# Editing a nanobody against a DUF1918 domain-containing protein

The target is a DUF1918 domain-containing protein from Microbacteriaceae.

Target sequence: MARIHIKRLAELKAGDQLIAVDGQKRHTPLTVQDPLGYIGAGDVQGVRFVPPAGSELDWVFYPGQMDGQDMEVERPE

Starting nanobody, numbered sequentially: DVQLQASGGGSVQAGGSLRLSCVASQNIYRFNALGWYRQVPGSQRERVALIQLDDISYAGSVEGRFTISRDNAKNSIYLQMNNLKPEDSAVYYCRARGFLDYWGQGTQVTVSS

In silico complex, binder last:
């Protein structure tokens, strides 16, 4: 596992664990399910995360929501 | 961290209207889910209205009467509640879910017959 810091969602890969954003940590990291790609039929690209246990909502983030923030990631080797 | 402050609750007669507001301390564009939930004592918190990207959904009991909206420039989420019924009486909570999940402190809505 490698610990890295990224600023763009496009740098995420499947299996990456998003640990913190701008120094705010989750107790349970979000695991990347699908890297940046088209979501649905439109022109919108996003990253899909594995839903945390008990979640009732989609876990998709878009570059406009996240890019520019410091994303701390743990990457499987 | 993010703080959400809900307001606009109060007492109203059945058939009346109220508009709830929720002001966030950060840019709400960063959240991938924005919503309003409600709770009466002794019951679970119920989803009332939700925005995910461009998708808006409502609980069946409020569809056609309530409208959720957002104003990114004001970091605010709104719930317009029309044709209110006594069954709508509850504490209403705003929610902003991003990397972390944030809830407002609630605002009481009381609808009398």
């Amino acid at each position: 596992m490698a610990r890295i810091h990224i600023k763009r969602l496009a740098e995420l890969k499947a299996g990456d664990q998003l640990i913190a954003v701008d120094g705010q940590k989750r107790h349970t990291p979000l695991t990347v399910q699908d890297p940046l790609g088209y979501i649905g039929a439109g022109d919108v690209q996003g990253v899909r995360f594995v839903p945390p246990a008990g979640s009732e909502l989609d876990w998709v983030f878009y570059p406009g929501q996240m890019d520019g923030q410091d994303m701390e990631v743990e990457r499987p080797e | 961290d993010v703080q959400l402050q809900a307001s606009g609750g109060g007492s109203v007669q059945a058939g009346g209207s109220l508009r709830l507001s929720c002001v966030a301390s950060q840019n709400i564009y960063r959240f991938n889910a924005l919503g309003w939930y409600r709770q009466v004592p002794g019951s679970q918190r119920e989803r009332v209205a939700l925005i995910q990207l461009d998708d808006i959904s409502y609980a069946g009991s409020v569809e056609g009467r309530f409208t959720i909206s957002r104003d990114n420039a004001k970091n605010s989420i709104y719930l317009q509640m029309n044709n209110l019924k006594p069954e709508d009486s509850a504490v209403y909570y705003c929610r902003a879910r991003g990397f972390l999940d944030y809830w407002g402190q609630g605002t009481q809505v009381t609808v009398s017959s």

All structures and effects on binding here are a model's predictions, presumably reasonable but never measured.

## R to S at position 30, N to L at position 32

How does the starting design, the first template, respond to these CDR1 edits?

Predicted affinity decreases sharply. Binder R30 hydrogen-bonds to target Q69, while the short serine only grazes target Q65. Leucine still lies against target F61 but cannot reproduce N32's hydrogen bond to the target's V60 backbone. Binder R95 and R97 also lose polar contacts, so the disturbance seems to reach CDR3.

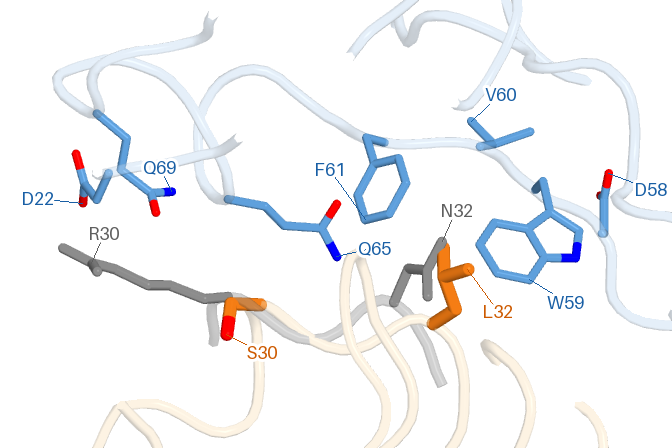
R to S at position 30 and N to L at position 32 near target V60, F61 and Q69, with old side chains gray, new ones orange and target residues blue. These views use one predicted model apiece and draw its polar contacts as dashes; the description keeps to bonds found in a majority of the models.

## R to L at position 97, F to L at position 99

What happens with two leucines in CDR3?

The candidate shows a large decrease in predicted affinity. Leucine 97 stays against target W59 but gives up arginine's hydrogen bond to the target's D58 backbone. Leucine 99 keeps target L18 and V21, yet trades I19, A20, R26 and L30 for other hydrophobic neighbors. Either edit could be responsible.

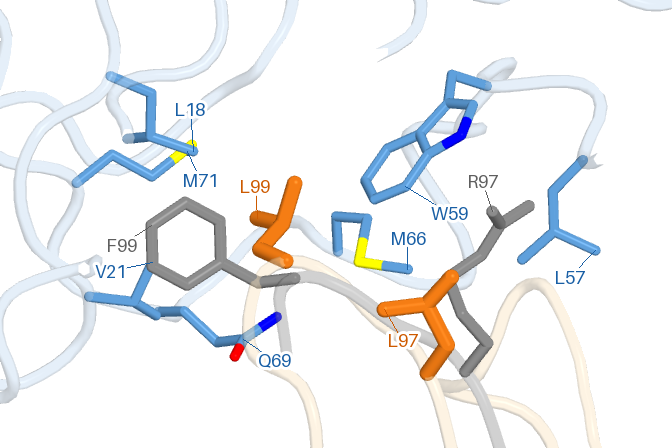
R to L at position 97 and F to L at position 99, with target L18, V21, L57 and W59.

## R to V at position 95, R to D at position 97

Does replacing these CDR3 arginines help or hurt?

Predicted affinity decreases steeply, and the model cannot place the candidate reliably. Valine cannot form binder R95's salt bridge with target E56. Aspartate puts negative charge near the target's acidic E56 and D58, so repulsion is plausible.

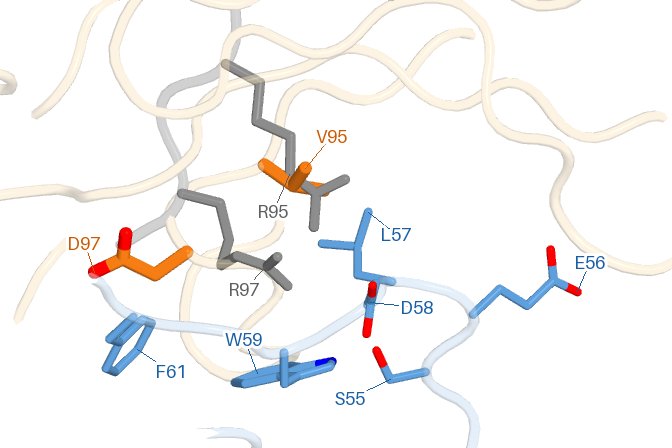
R to V at position 95 and R to D at position 97, beside target E56, D58 and W59.

## F to L at position 31, R to F at position 97

How do these edits to CDR1 and CDR3 compare with the template?

They decrease predicted affinity. Binder L31 gains a backbone hydrogen bond to target Q65, but F97 retains only the contact with target L57, losing W59 and the bond to D58. Binder N32 also shifts its hydrogen bond from target V60 to D58. The lost polar contacts may outweigh the new ones.

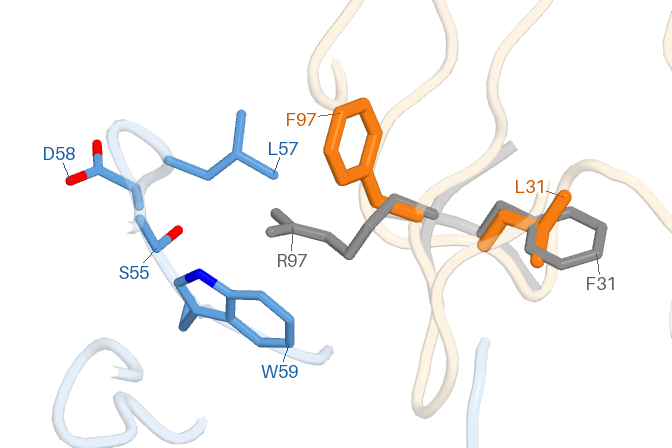
F to L at position 31 and R to F at position 97, with target L57, D58 and W59.

## F to Q at position 31, L to N at position 53

What follows from polar side chains at these CDR1 and CDR2 sites?

Predicted affinity increases, and this candidate becomes the template. Binder Q31 brushes target Q65 as phenylalanine did, and N53 keeps leucine's contact with target Y62. The gains lie nearby: binder R30 bonds to the target's Q65 backbone, and binder Q52 settles against target L57. Polar residues may suit these sites better, though neither edit can be credited alone.

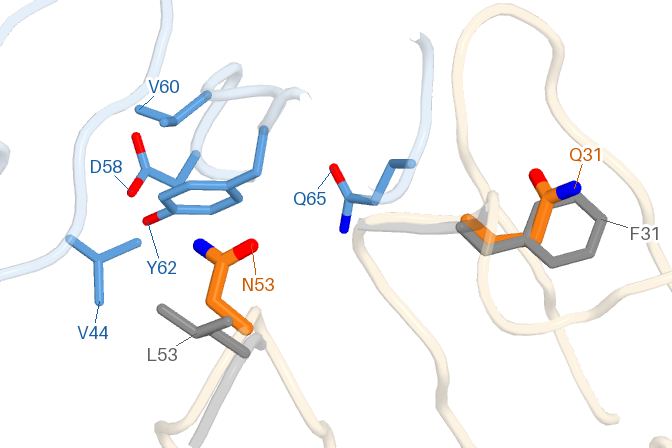
F to Q at position 31 and L to N at position 53, near target Y62 and Q65.

## F to M at position 99

How does methionine fare at this CDR3 position?

There is a large decrease in predicted affinity. Like leucine earlier, it keeps the backbone hydrogen bond to target R26 and reaches target F49, F61 and M66, while leaving I19, A20 and L30. This isolated edit suggests that the hydrophobic patch prefers a broad, rigid ring to a flexible chain.

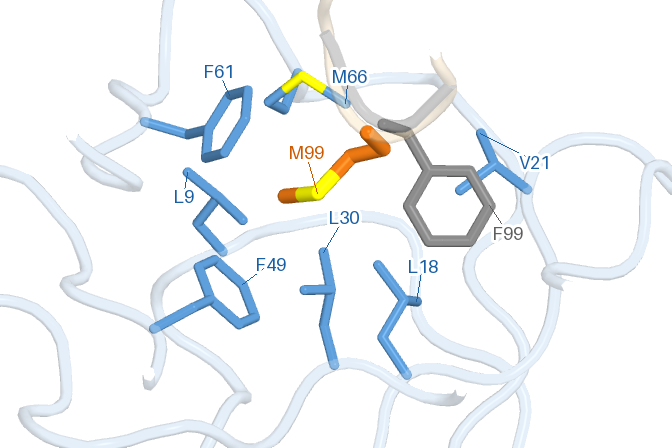
F to M at position 99, among target L18, V21, L30, F49, F61 and M66.

## R to L at position 30, L to M at position 100

What is the effect of pairing these CDR1 and CDR3 edits?

Predicted affinity decreases markedly. Binder L30 touches target Q65 but loses arginine's hydrogen bond to that residue's backbone and its contact with target Q69. Methionine 100 rests on target R26 just as leucine does, making position 30 the likelier cause.

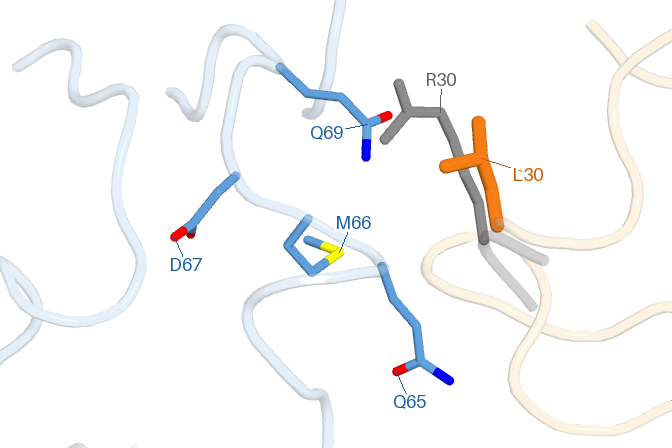
R to L at position 30, beside target Q65 and Q69.

## Q to I at position 52, L to D at position 100

Where do these CDR2 and CDR3 edits take the design?

They bring a steep decrease in predicted affinity, with no trustworthy binding pose. Isoleucine cannot supply binder Q52's hydrogen bond to the target's D58 backbone. Aspartate might seem a partner for target R26, but it removes the nonpolar surface that leucine lays against that residue. Their separate effects are unknown.

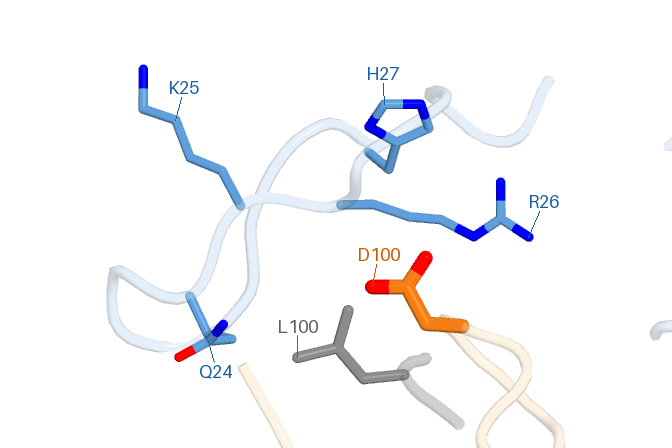
L to D at position 100, near target Q24, K25 and R26.

## R to Y at position 97

What does tyrosine do in this CDR3 site?

Predicted affinity decreases greatly, and the candidate's placement becomes uncertain. Binder R97 lies along target L57 and W59 while bonding to the D58 backbone. Tyrosine also combines nonpolar surface with a hydrogen-bond donor, but probably lacks the flexibility or positive charge needed here.

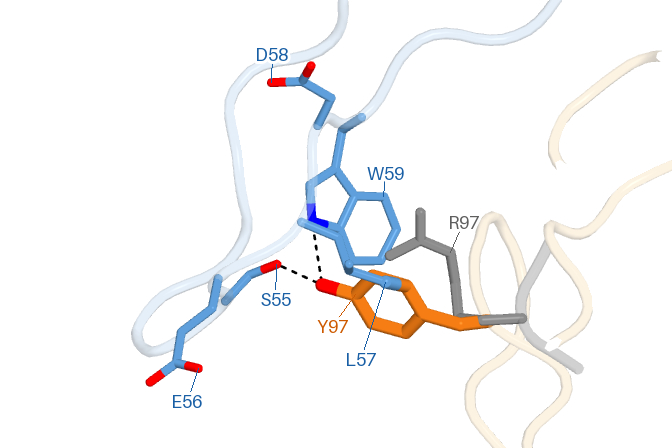
R to Y at position 97, beside target L57, D58 and W59.

## D to K at position 55

How does a charge reversal in CDR2 turn out?

It increases predicted affinity, so K55 joins the template. Neither side chain touches the target consistently, although binder N53 gains a hydrogen bond to the target's V60 backbone. The effect appears indirect, perhaps through loop shape or a better charge match with the target's acidic loop.

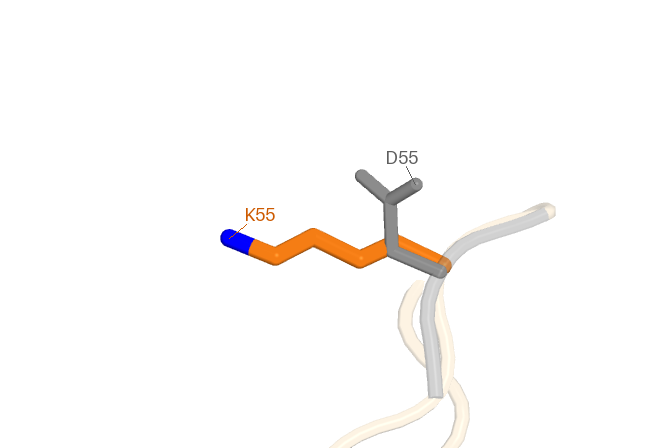
D to K at position 55, with no target residue close enough to draw.

## L to A at position 50, Q to N at position 52

What comes of shortening two CDR2 side chains?

Predicted affinity increases, and both edits are carried forward. Binder N52 keeps glutamine's contacts with target L57 and D58, including the bond to the D58 backbone. Binder A50 only skims target L57, and binder R97 loses contact with it. These contacts do not explain the gain, though relief of crowding is possible.

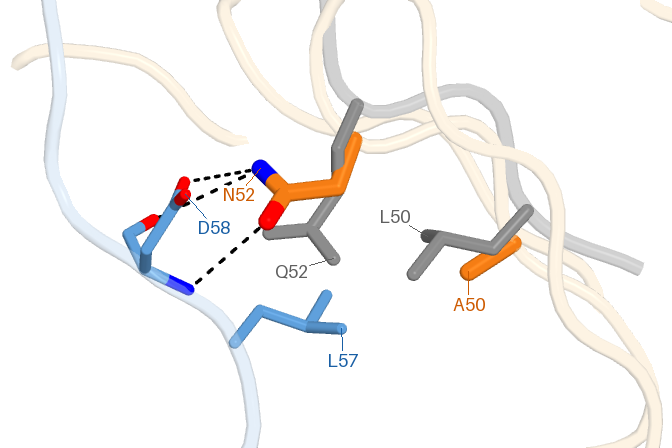
L to A at position 50 and Q to N at position 52, beside target L57 and D58.

## L to F at position 100

How does an aromatic ring compare with leucine here in CDR3?

Predicted affinity is essentially unchanged, and the template keeps leucine. Phenylalanine preserves the contacts with target Q24 and R26 and adds K25. The site appears to have room for a ring without rewarding it.

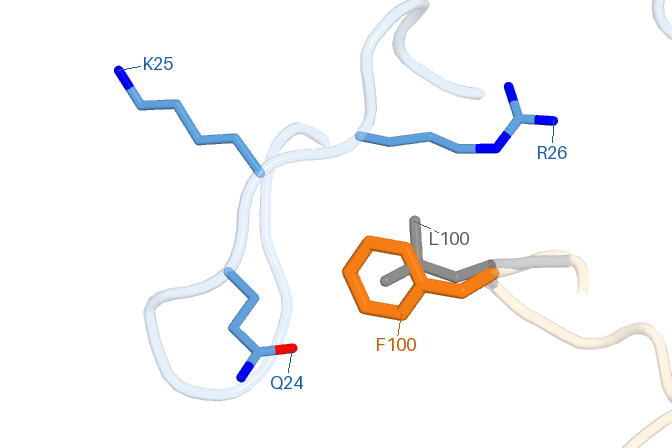
F replacing L at position 100, against target Q24, K25 and R26.

## R to Q at position 97, L to Y at position 100

What results from these two CDR3 edits together?

The decrease in predicted affinity is large, and no dependable pose emerges. Glutamine is shorter than arginine and uncharged, and may fail to reach the target's D58 backbone. Since position 100 tolerates phenylalanine, position 97 is the stronger suspect, although tyrosine's hydroxyl could contribute.

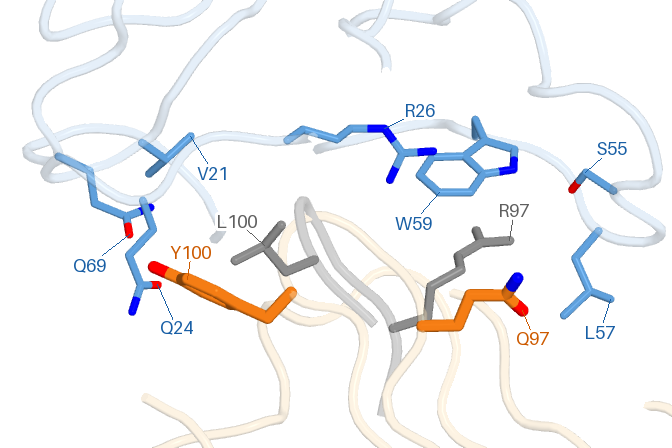
R to Q at position 97 and L to Y at position 100, laid onto the earlier design's pose, with target Q24, R26 and W59.

## Y to T at position 29, N to I at position 53

How does the design take these CDR1 and CDR2 edits?

Predicted affinity decreases heavily. Binder position 29 has only glancing contact with the target either way. Isoleucine 53 lies against target V60 and Y62 but loses asparagine's hydrogen bonds to the V60 backbone and Q65, which probably matters more.

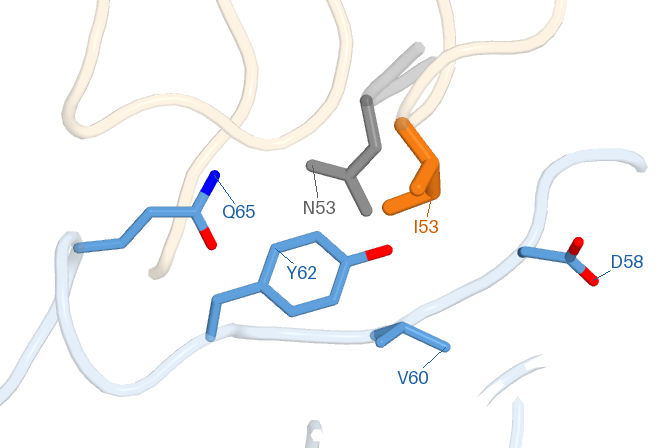
N to I at position 53, near target V60, Y62 and Q65.

## N to F at position 52

What changes with phenylalanine at this CDR2 site?

Predicted affinity shows a sharp decrease. The ring moves to target E56, abandoning asparagine's contacts with target L57 and D58 and its bond to the D58 backbone. Binder Y37 and R95 gain polar contacts with target E56, but these apparently cannot compensate.

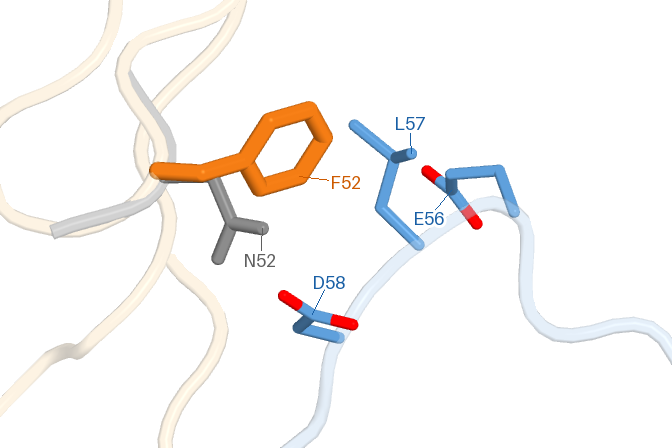
N to F at position 52, beside target E56, L57 and D58.

## G to S at position 98

What does a small side chain do between binder R97 and F99?

It greatly decreases predicted affinity. Both glycine and serine only graze target W59 and F61, so contacts offer no explanation. Glycine may permit a backbone conformation that positions its neighbors.

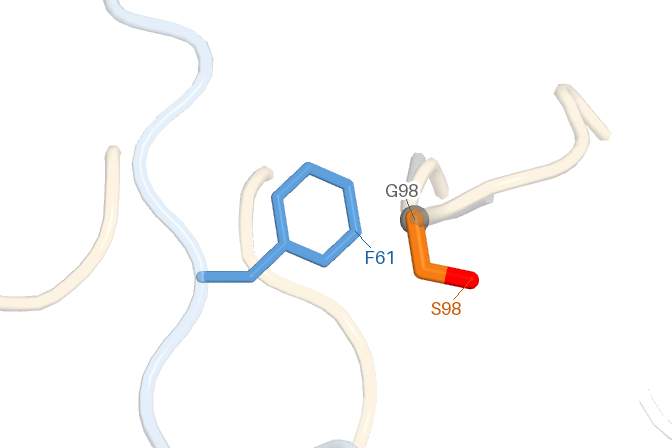
G to S at position 98, near target F61.

## The best design and what the target wants

The best design carries Q31, A50, N52, N53 and K55. Its predicted affinity is much higher than the starting design's, and its interface is modelled with confidence.

Final sequence: DVQLQASGGGSVQAGGSLRLSCVASQNIYRQNALGWYRQVPGSQRERVAAINNDKISYAGSVEGRFTISRDNAKNSIYLQMNNLKPEDSAVYYCRARGFLDYWGQGTQVTVSS

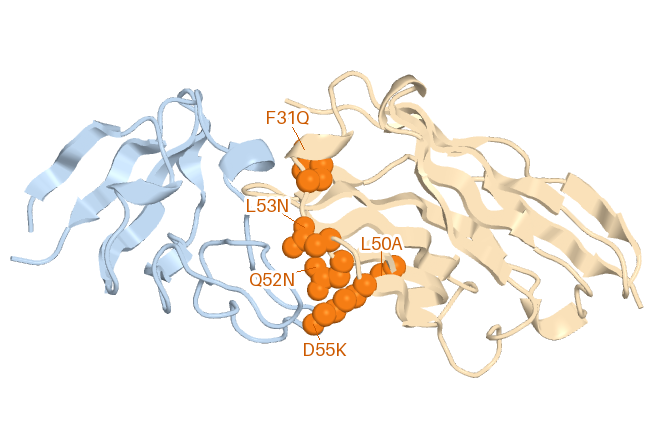
The final complex, with the target pale blue, the binder pale orange and side chains that differ from the start as orange spheres.

The predictions favor a CDR3 with R97 bonding to the target's D58 backbone, glycine at 98, and F99 covering the patch around target L18, V21 and L30. Binder position 100 accepts leucine or phenylalanine against target Q24 and R26.

Elsewhere, they favor hydrogen-bonding side chains that meet the target's exposed backbone: binder R30 at Q65, N32 and N53 at V60, and N52 at D58. Framework R47 forms a salt bridge with target E56, though no candidate tests it. Binder position 55 does better with lysine than aspartate.

The predictions argue against replacing binder R97, G98 or F99, or exchanging those polar side chains for hydrophobic ones. The evidence at binder positions 30, 32 and 53 is less direct, because it comes only from paired edits.